Biochemist: Which surface does this nanobody cover on the Geodermatophilaceae anti-sigma factor antagonist?

Target: MTAAPVPDLVSIDVTGSTATGVLLTVRGEVDSSTAPQLREVLDTAFADGVPTLTIDLDAVTFLDSAGLCVLASAHRRATEAGVALRVLASSRAVVRPLQITGLYDLLAVEQPSSGAGVGAA

Starting nanobody: QVQLQESGGGLVQAGGSLRLSCATSTHIFSLILMAWFRQAPGKEREFVAVLLGGRGRTDYANSVKNRFTISRDNAKNTVYLQMNSLKPEDTAVYYCAASRIYRLLTRPEEYANWGQGTQVTVSS

Structure prediction before any mutation:
Amino acid sequence: MTAAPVPDLVSIDVTGSTATGVLLTVRGEVDSSTAPQLREVLDTAFADGVPTLTIDLDAVTFLDSAGLCVLASAHRRATEAGVALRVLASSRAVVRPLQITGLYDLLAVEQPSSGAGVGAA
Amino acid sequence: QVQLQESGGGLVQAGGSLRLSCATSTHIFSLILMAWFRQAPGKEREFVAVLLGGRGRTDYANSVKNRFTISRDNAKNTVYLQMNSLKPEDTAVYYCAASRIYRLLTRPEEYANWGQGTQVTVSS
Repeated sequence: MTAAPVPDLVSIDVTGSTATGVLLTVRGEVDSSTAPQLREVLDTAFADGVPTLTIDLDAVTFLDSAGLCVLASAHRRATEAGVALRVLASSRAVVRPLQITGLYDLLAVEQPSSGAGVGAA
Repeated sequence: QVQLQESGGGLVQAGGSLRLSCATSTHIFSLILMAWFRQAPGKEREFVAVLLGGRGRTDYANSVKNRFTISRDNAKNTVYLQMNSLKPEDTAVYYCAASRIYRLLTRPEEYANWGQGTQVTVSS
């Protein structure tokens, strides 16, 4: 059986404008096999010099250390490039790993809509 | 909505070359997936080549590998298909397609935005 691309483990939907701000809507699982796709799109956005970059993780169902590394690297790169980085998440699958590693506070993670806090659980 | 317009098709002799262009109307051109498909008379639309975003990752159908090259010019919001060593079997309408999903997509049903097509005819 020939190898085929692994379908639908992660999808990244790109919207907005490179001139005013880009939104990345991530769905599925971010792990060692899929994190390179997220890193690649982030690298491209930083190279384009976007003024703001939002990563919406609210449809992510699994986030492991590979994904956490990509997000930590995105924070560093945004700081160095002067890009306003926003990370949106409210699901347990994403918020919990971010909290355990200290990245939740470092990334100043936001709720995607109502502004309801994490403590509302 | 992304508008796509192909150009550069025509009649060419076997062994010749053509370059197809696909102009786009998007504000995120460097971040979108761009692909070429083709459809010969009586056949289903088939994958030719795909270019994934900024780093330029590409994939090709086996039938065109090493003869066709997909590329882009971000300043012109344009994707190209350079077709070398053309064969009569390459005769088809060539379509450009776009997706905001950042993943290599090779099936036509995965694309929501399509151009109207440009005819390429390769004579023996």

Structural biologist: It covers the target's strand from V10 to T15, nearby loops, and a helix face from Q37 to D48. Numbering is sequential along each chain. All structures and binding effects here are computational predictions, not measurements.

Biochemist: Does binding get better or worse with R55->A, in CDR2?

Structural biologist: Most likely neither, so the parent stays. Alanine gives up arginine's contact with target E40 and salt bridge to D43, which appear dispensable.

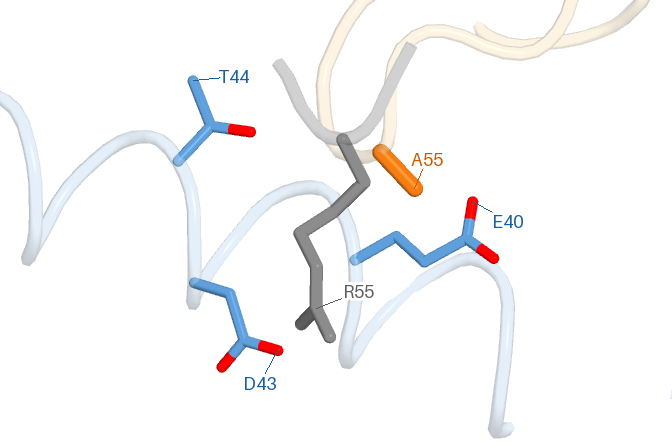
R55->A near target E40, D43 and T44, with the old side chain gray, the new one orange and target residues blue. The close-ups each come from a single predicted structure, whose polar contacts are dashed; the description keeps to bonds found in a majority of the models.

Biochemist: Is I28->F, in CDR1, likely to hurt the interaction?

Structural biologist: Yes, it is predicted to. Phenylalanine trades target V14 for G16, and the binder's H27 loses its backbone pairing with target T18. The ring may be too bulky.

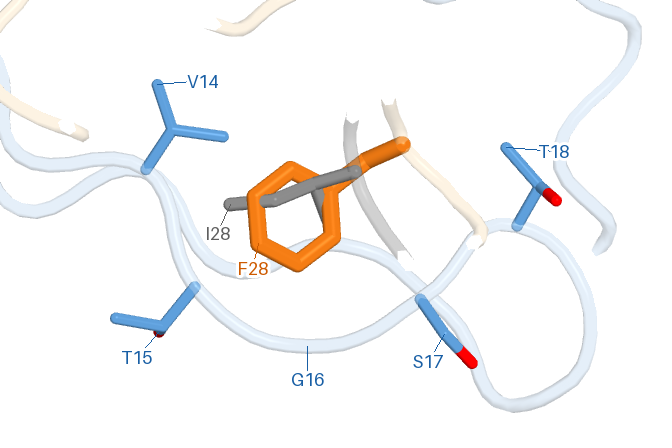
I28->F beside target V14 through T18.

Biochemist: What happens with H27->Q + G54->H?

Structural biologist: Predicted binding goes up, making this the parent. Q27 keeps the old contacts with target S17 and T18. In CDR2, where glycine only grazed target T44, histidine hydrogen-bonds to it and reaches D43 and A47. That suggests a cause, though neither replacement is tested alone.

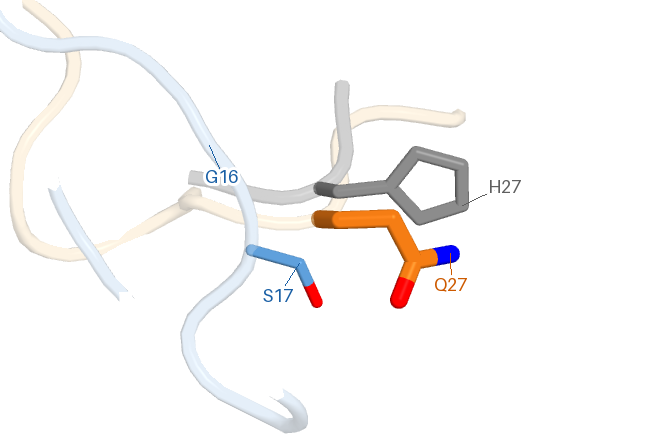
H27->Q beside target G16 and S17.

Biochemist: How does Y102->W, in CDR3, stack up against the parent?

Structural biologist: Ahead in the prediction, so it carries forward. Tryptophan keeps the backbone bond to target I12, lies against I12, E40, V41 and T44, and hydrogen-bonds to E40 in place of T44. Its broader ring probably fills the space between strand and helix better.

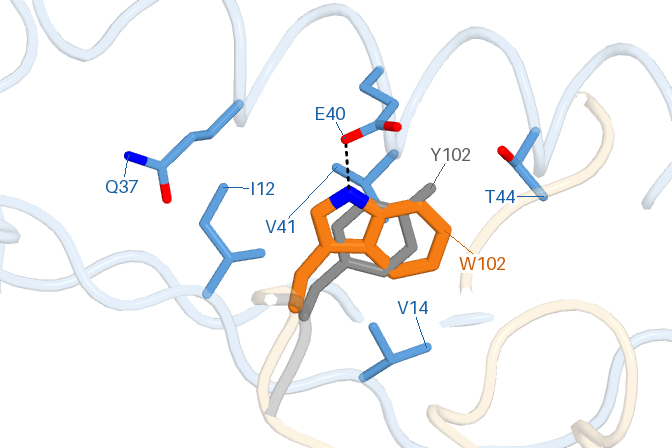
Y102->W among target I12, E40, V41 and T44.

Biochemist: Is binding impaired by S30->Q + R100->L + R103->K?

Structural biologist: Yes, in the prediction. Q30 retains the hydrogen bond to target D48, and K103 the salt bridge to D8. However, L100 loses target T15, and CDR1 loosens at V14 and T18. The blame cannot be assigned to one replacement.

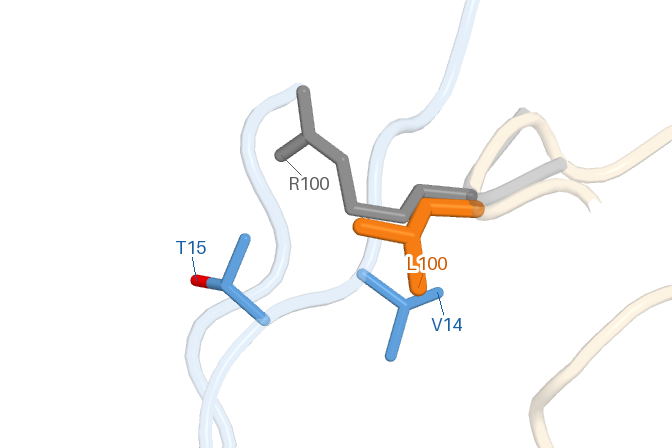
R100->L beside target V14 and T15.

Biochemist: Is binding preserved, improved or reduced following G53->S + R103->H?

Structural biologist: Greatly reduced, the prediction says. Histidine, shorter and mostly neutral, loses the salt bridge to target D8. In CDR2, serine gains a hydrogen bond to target E40, while the binder's W102 loses its own. Either could matter.

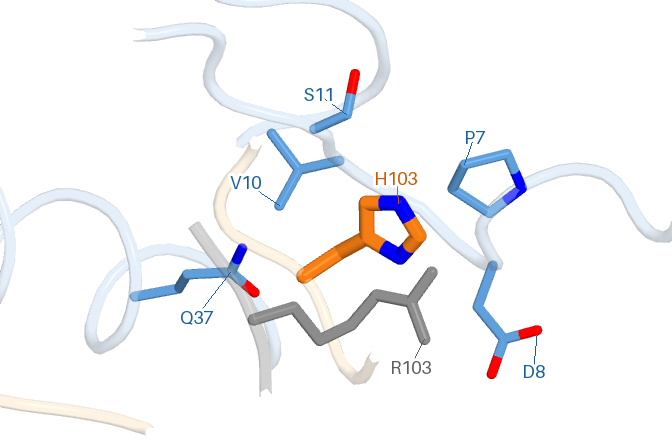
R103->H near target D8, V10 and Q37.

Biochemist: Better or worse with I28->L + R100->L?

Structural biologist: Most likely far worse. L28 keeps target V14 but loses S17, and L100 again leaves T15. Hydrogen bonds to the target helix also disappear, so the disturbance seems to spread.

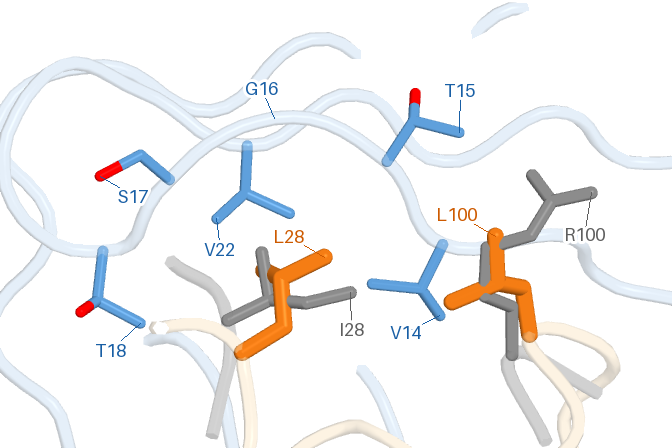
I28->L + R100->L near target V14, T15 and S17.

Biochemist: Would W102->L hurt the interaction?

Structural biologist: Yes, severely, as modelled. Leucine keeps the backbone bond to target I12 and touches V14 and V41, but loses E40 and T44. Hydrophobicity alone seems insufficient without a large ring's reach.

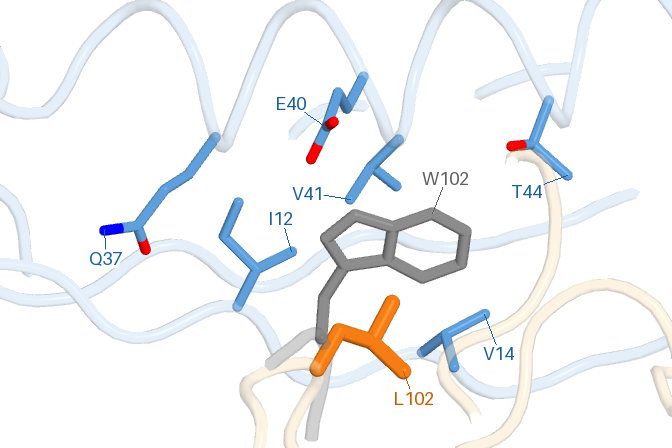
W102->L among target I12, V14, E40, V41 and T44.

Biochemist: What happens with L31->R + G53->T?

Structural biologist: Expected binding falls sharply. In CDR1, L31 nestles against target V14, V22, T44 and A45, a largely nonpolar patch that should suit a charge poorly. The variant cannot be placed reliably, so its contacts cannot tell us which replacement matters.

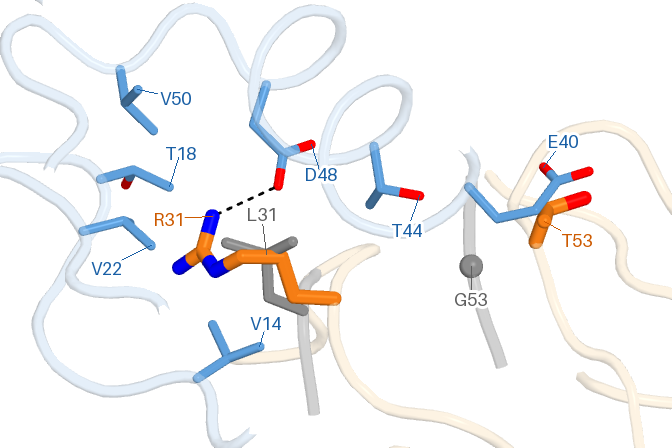
L31->R + G53->T near target V14, V22, E40 and T44.

Biochemist: How does G53->Y compare with the parent?

Structural biologist: Far behind, by prediction. Tyrosine reaches target E40, but the binder's R57 loses its salt bridge there and W102 its hydrogen bond. The ring may crowd out these partners.

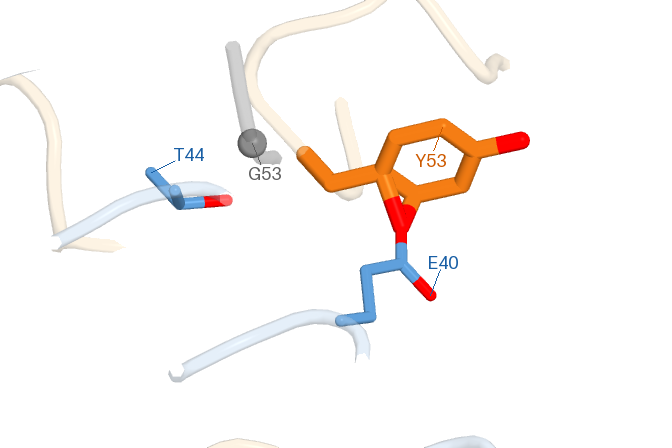
G53->Y near target E40 and T44.

Biochemist: Is binding impaired by L31->A + R100->T + R103->M?

Structural biologist: Yes, heavily, in the model. A31 retains only target V14, uncharged M103 loses the D8 salt bridge, and the binder's Q27 lets go of target S17 and T18. A new hydrogen bond from T100 to target D13 evidently doesn't compensate.

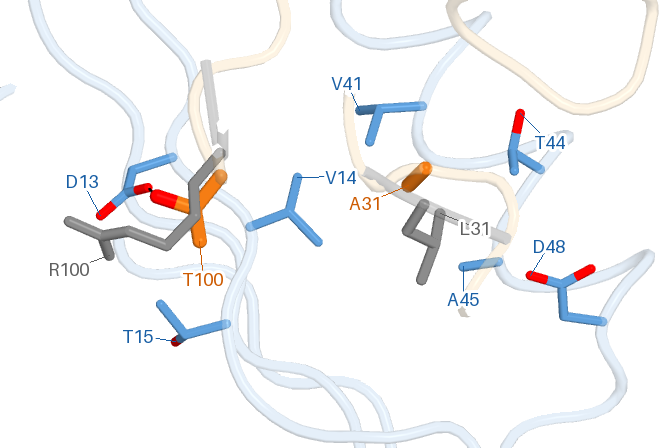
L31->A + R100->T near target D13, V14, T44 and A45.

Biochemist: Is binding preserved, improved or reduced by H54->W?

Structural biologist: The prediction is reduced binding. Tryptophan covers target D43, T44 and A47 as histidine does, but without the hydrogen bonds to T44. Extra bulk seems unhelpful here.

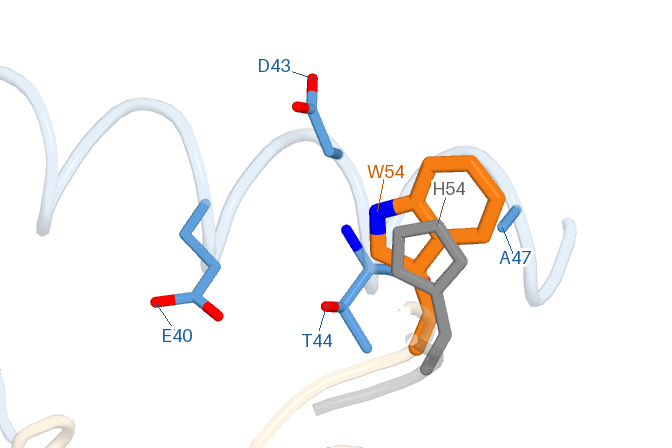
H54->W beside target D43, T44 and A47.

Biochemist: Is the hold on the target stronger or weaker with L31->Y?

Structural biologist: It is predicted to be much weaker. Yet tyrosine keeps leucine's partners, adds target T18, V41 and D48, and hydrogen-bonds to D48 and the A45 backbone. The contacts don't explain the loss; perhaps the ring fits with strain.

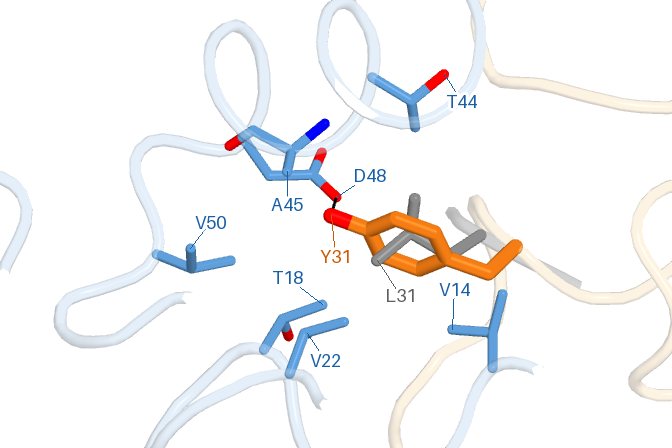
L31->Y among target V14, V22, T44, A45 and D48.

Biochemist: Is G53->Q likely to hurt?

Structural biologist: Yes, a large drop is predicted. Glutamine finds no lasting partner, and the binder's H54 and W102 lose hydrogen bonds to target T44 and E40. Every variant replacing G53 fares badly, suggesting the loop needs glycine's small size or backbone freedom.

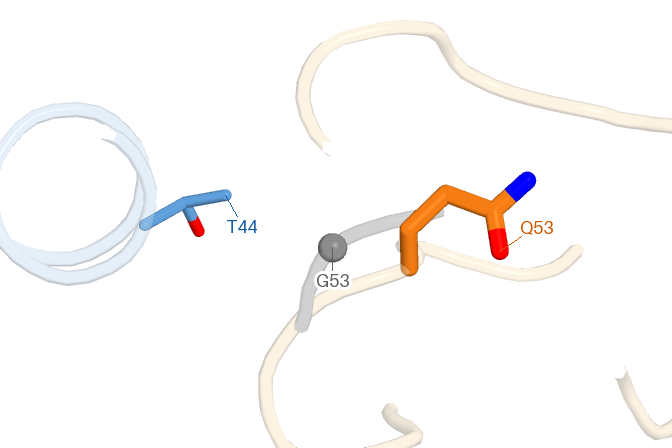
G53->Q near target T44.

Biochemist: What happens with H54->A + R55->A + R100->S?

Structural biologist: Predicted binding rises sharply, giving a new parent. A54 only brushes target T44, so histidine's bonds are dispensable in this combination. A55 touches target E40, where arginine had lost contact. S100 leaves target T15, keeps the backbone bond to V14 and hydrogen-bonds to D13. Smaller side chains may let the loops settle better, but the credit belongs to the set.

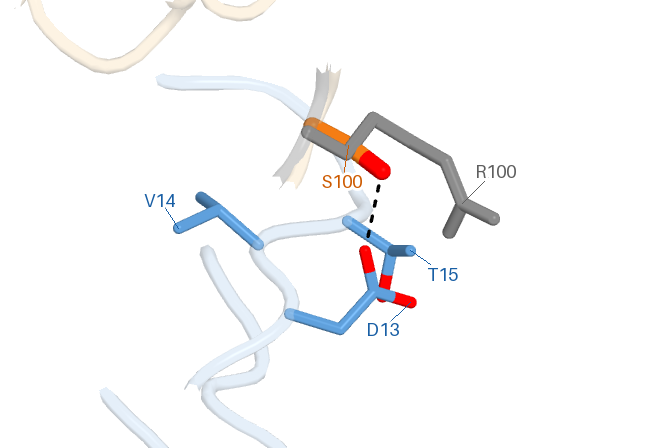
R100->S beside target D13, V14 and T15.

Biochemist: How does A55->G + S100->R stack up?

Structural biologist: Far behind the parent, as computed. Glycine loses target E40 and may loosen CDR2. Arginine regains target T15 and forms a salt bridge with D13, which is not enough to rescue the pair. Their separate effects are unknown.

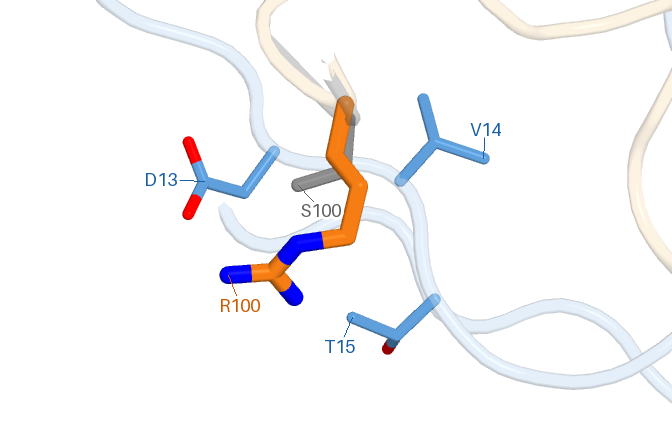
S100->R beside target D13, V14 and T15.

Biochemist: Is binding impaired by I101->P, in CDR3?

Structural biologist: Yes, strongly, in the prediction. Isoleucine rests against target D13, whereas proline only skims I12 and D13. The neighbouring backbone bonds survive, so lost packing or proline's rigidity may be responsible.

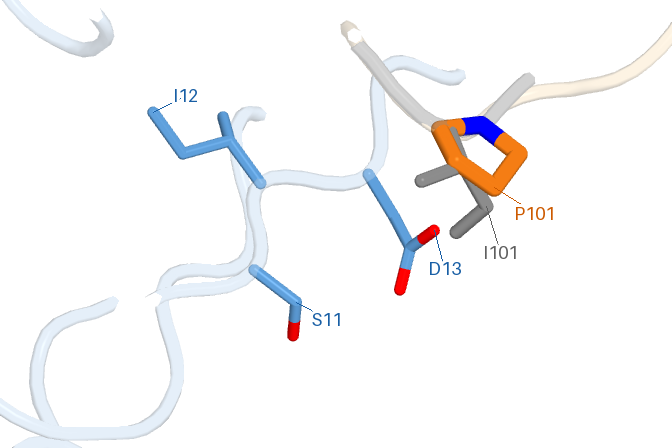
I101->P beside target S11, I12 and D13.

Biochemist: Is binding preserved, improved or reduced following L31->K?

Structural biologist: Predicted to be greatly reduced, with no dependable binding arrangement. Leucine's patch, now including target T18, probably cannot accommodate a buried charge.

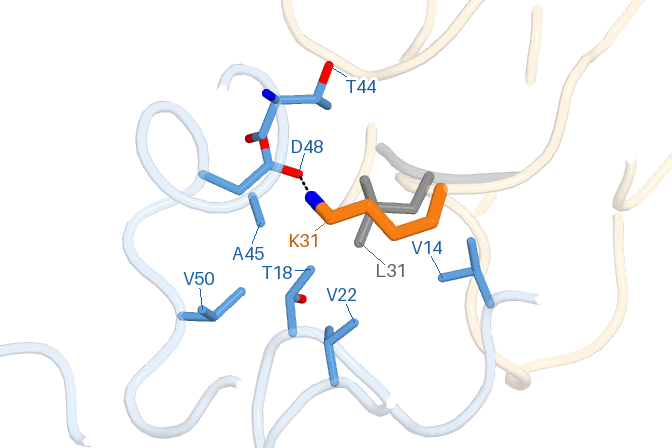
L31->K near target V14, T18, V22, T44 and A45.

Biochemist: Which design comes out best overall?

Structural biologist: The one carrying H27->Q + G54->A + R55->A + R100->S + Y102->W. It has a confidently modelled interface and is predicted to bind far better than the start.

Final nanobody: QVQLQESGGGLVQAGGSLRLSCATSTQIFSLILMAWFRQAPGKEREFVAVLLGAAGRTDYANSVKNRFTISRDNAKNTVYLQMNSLKPEDTAVYYCAASSIWRLLTRPEEYANWGQGTQVTVSS

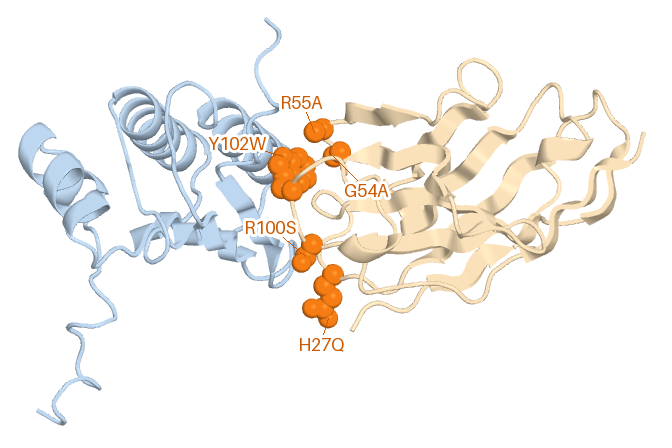
The final complex, with the target pale blue, the binder pale orange and side chains differing from the start as orange spheres.

Biochemist: What does this target want from a binder?

Structural biologist: The predictions favor tryptophan at binder position 102, bridging strand and helix, and leucine at 31, against the patch around target V14 and V22. Backbone bonds hold binder 100 and 102 to target V14 and I12, and binder 27 to target T18. Isoleucine suits 28 and 101, and glycine suits 53. Alanines at 54 and 55 with serine at 100 work as a set.

The best design also meets target D48 with S30, E40 with R57, and D8 with R103, though these pairings are not tested alone. The predictions argue against charge or tyrosine at binder 31, phenylalanine at 28, a side chain at 53, tryptophan at 54, proline at 101 and leucine at 102. Fit appears to matter more than added contacts.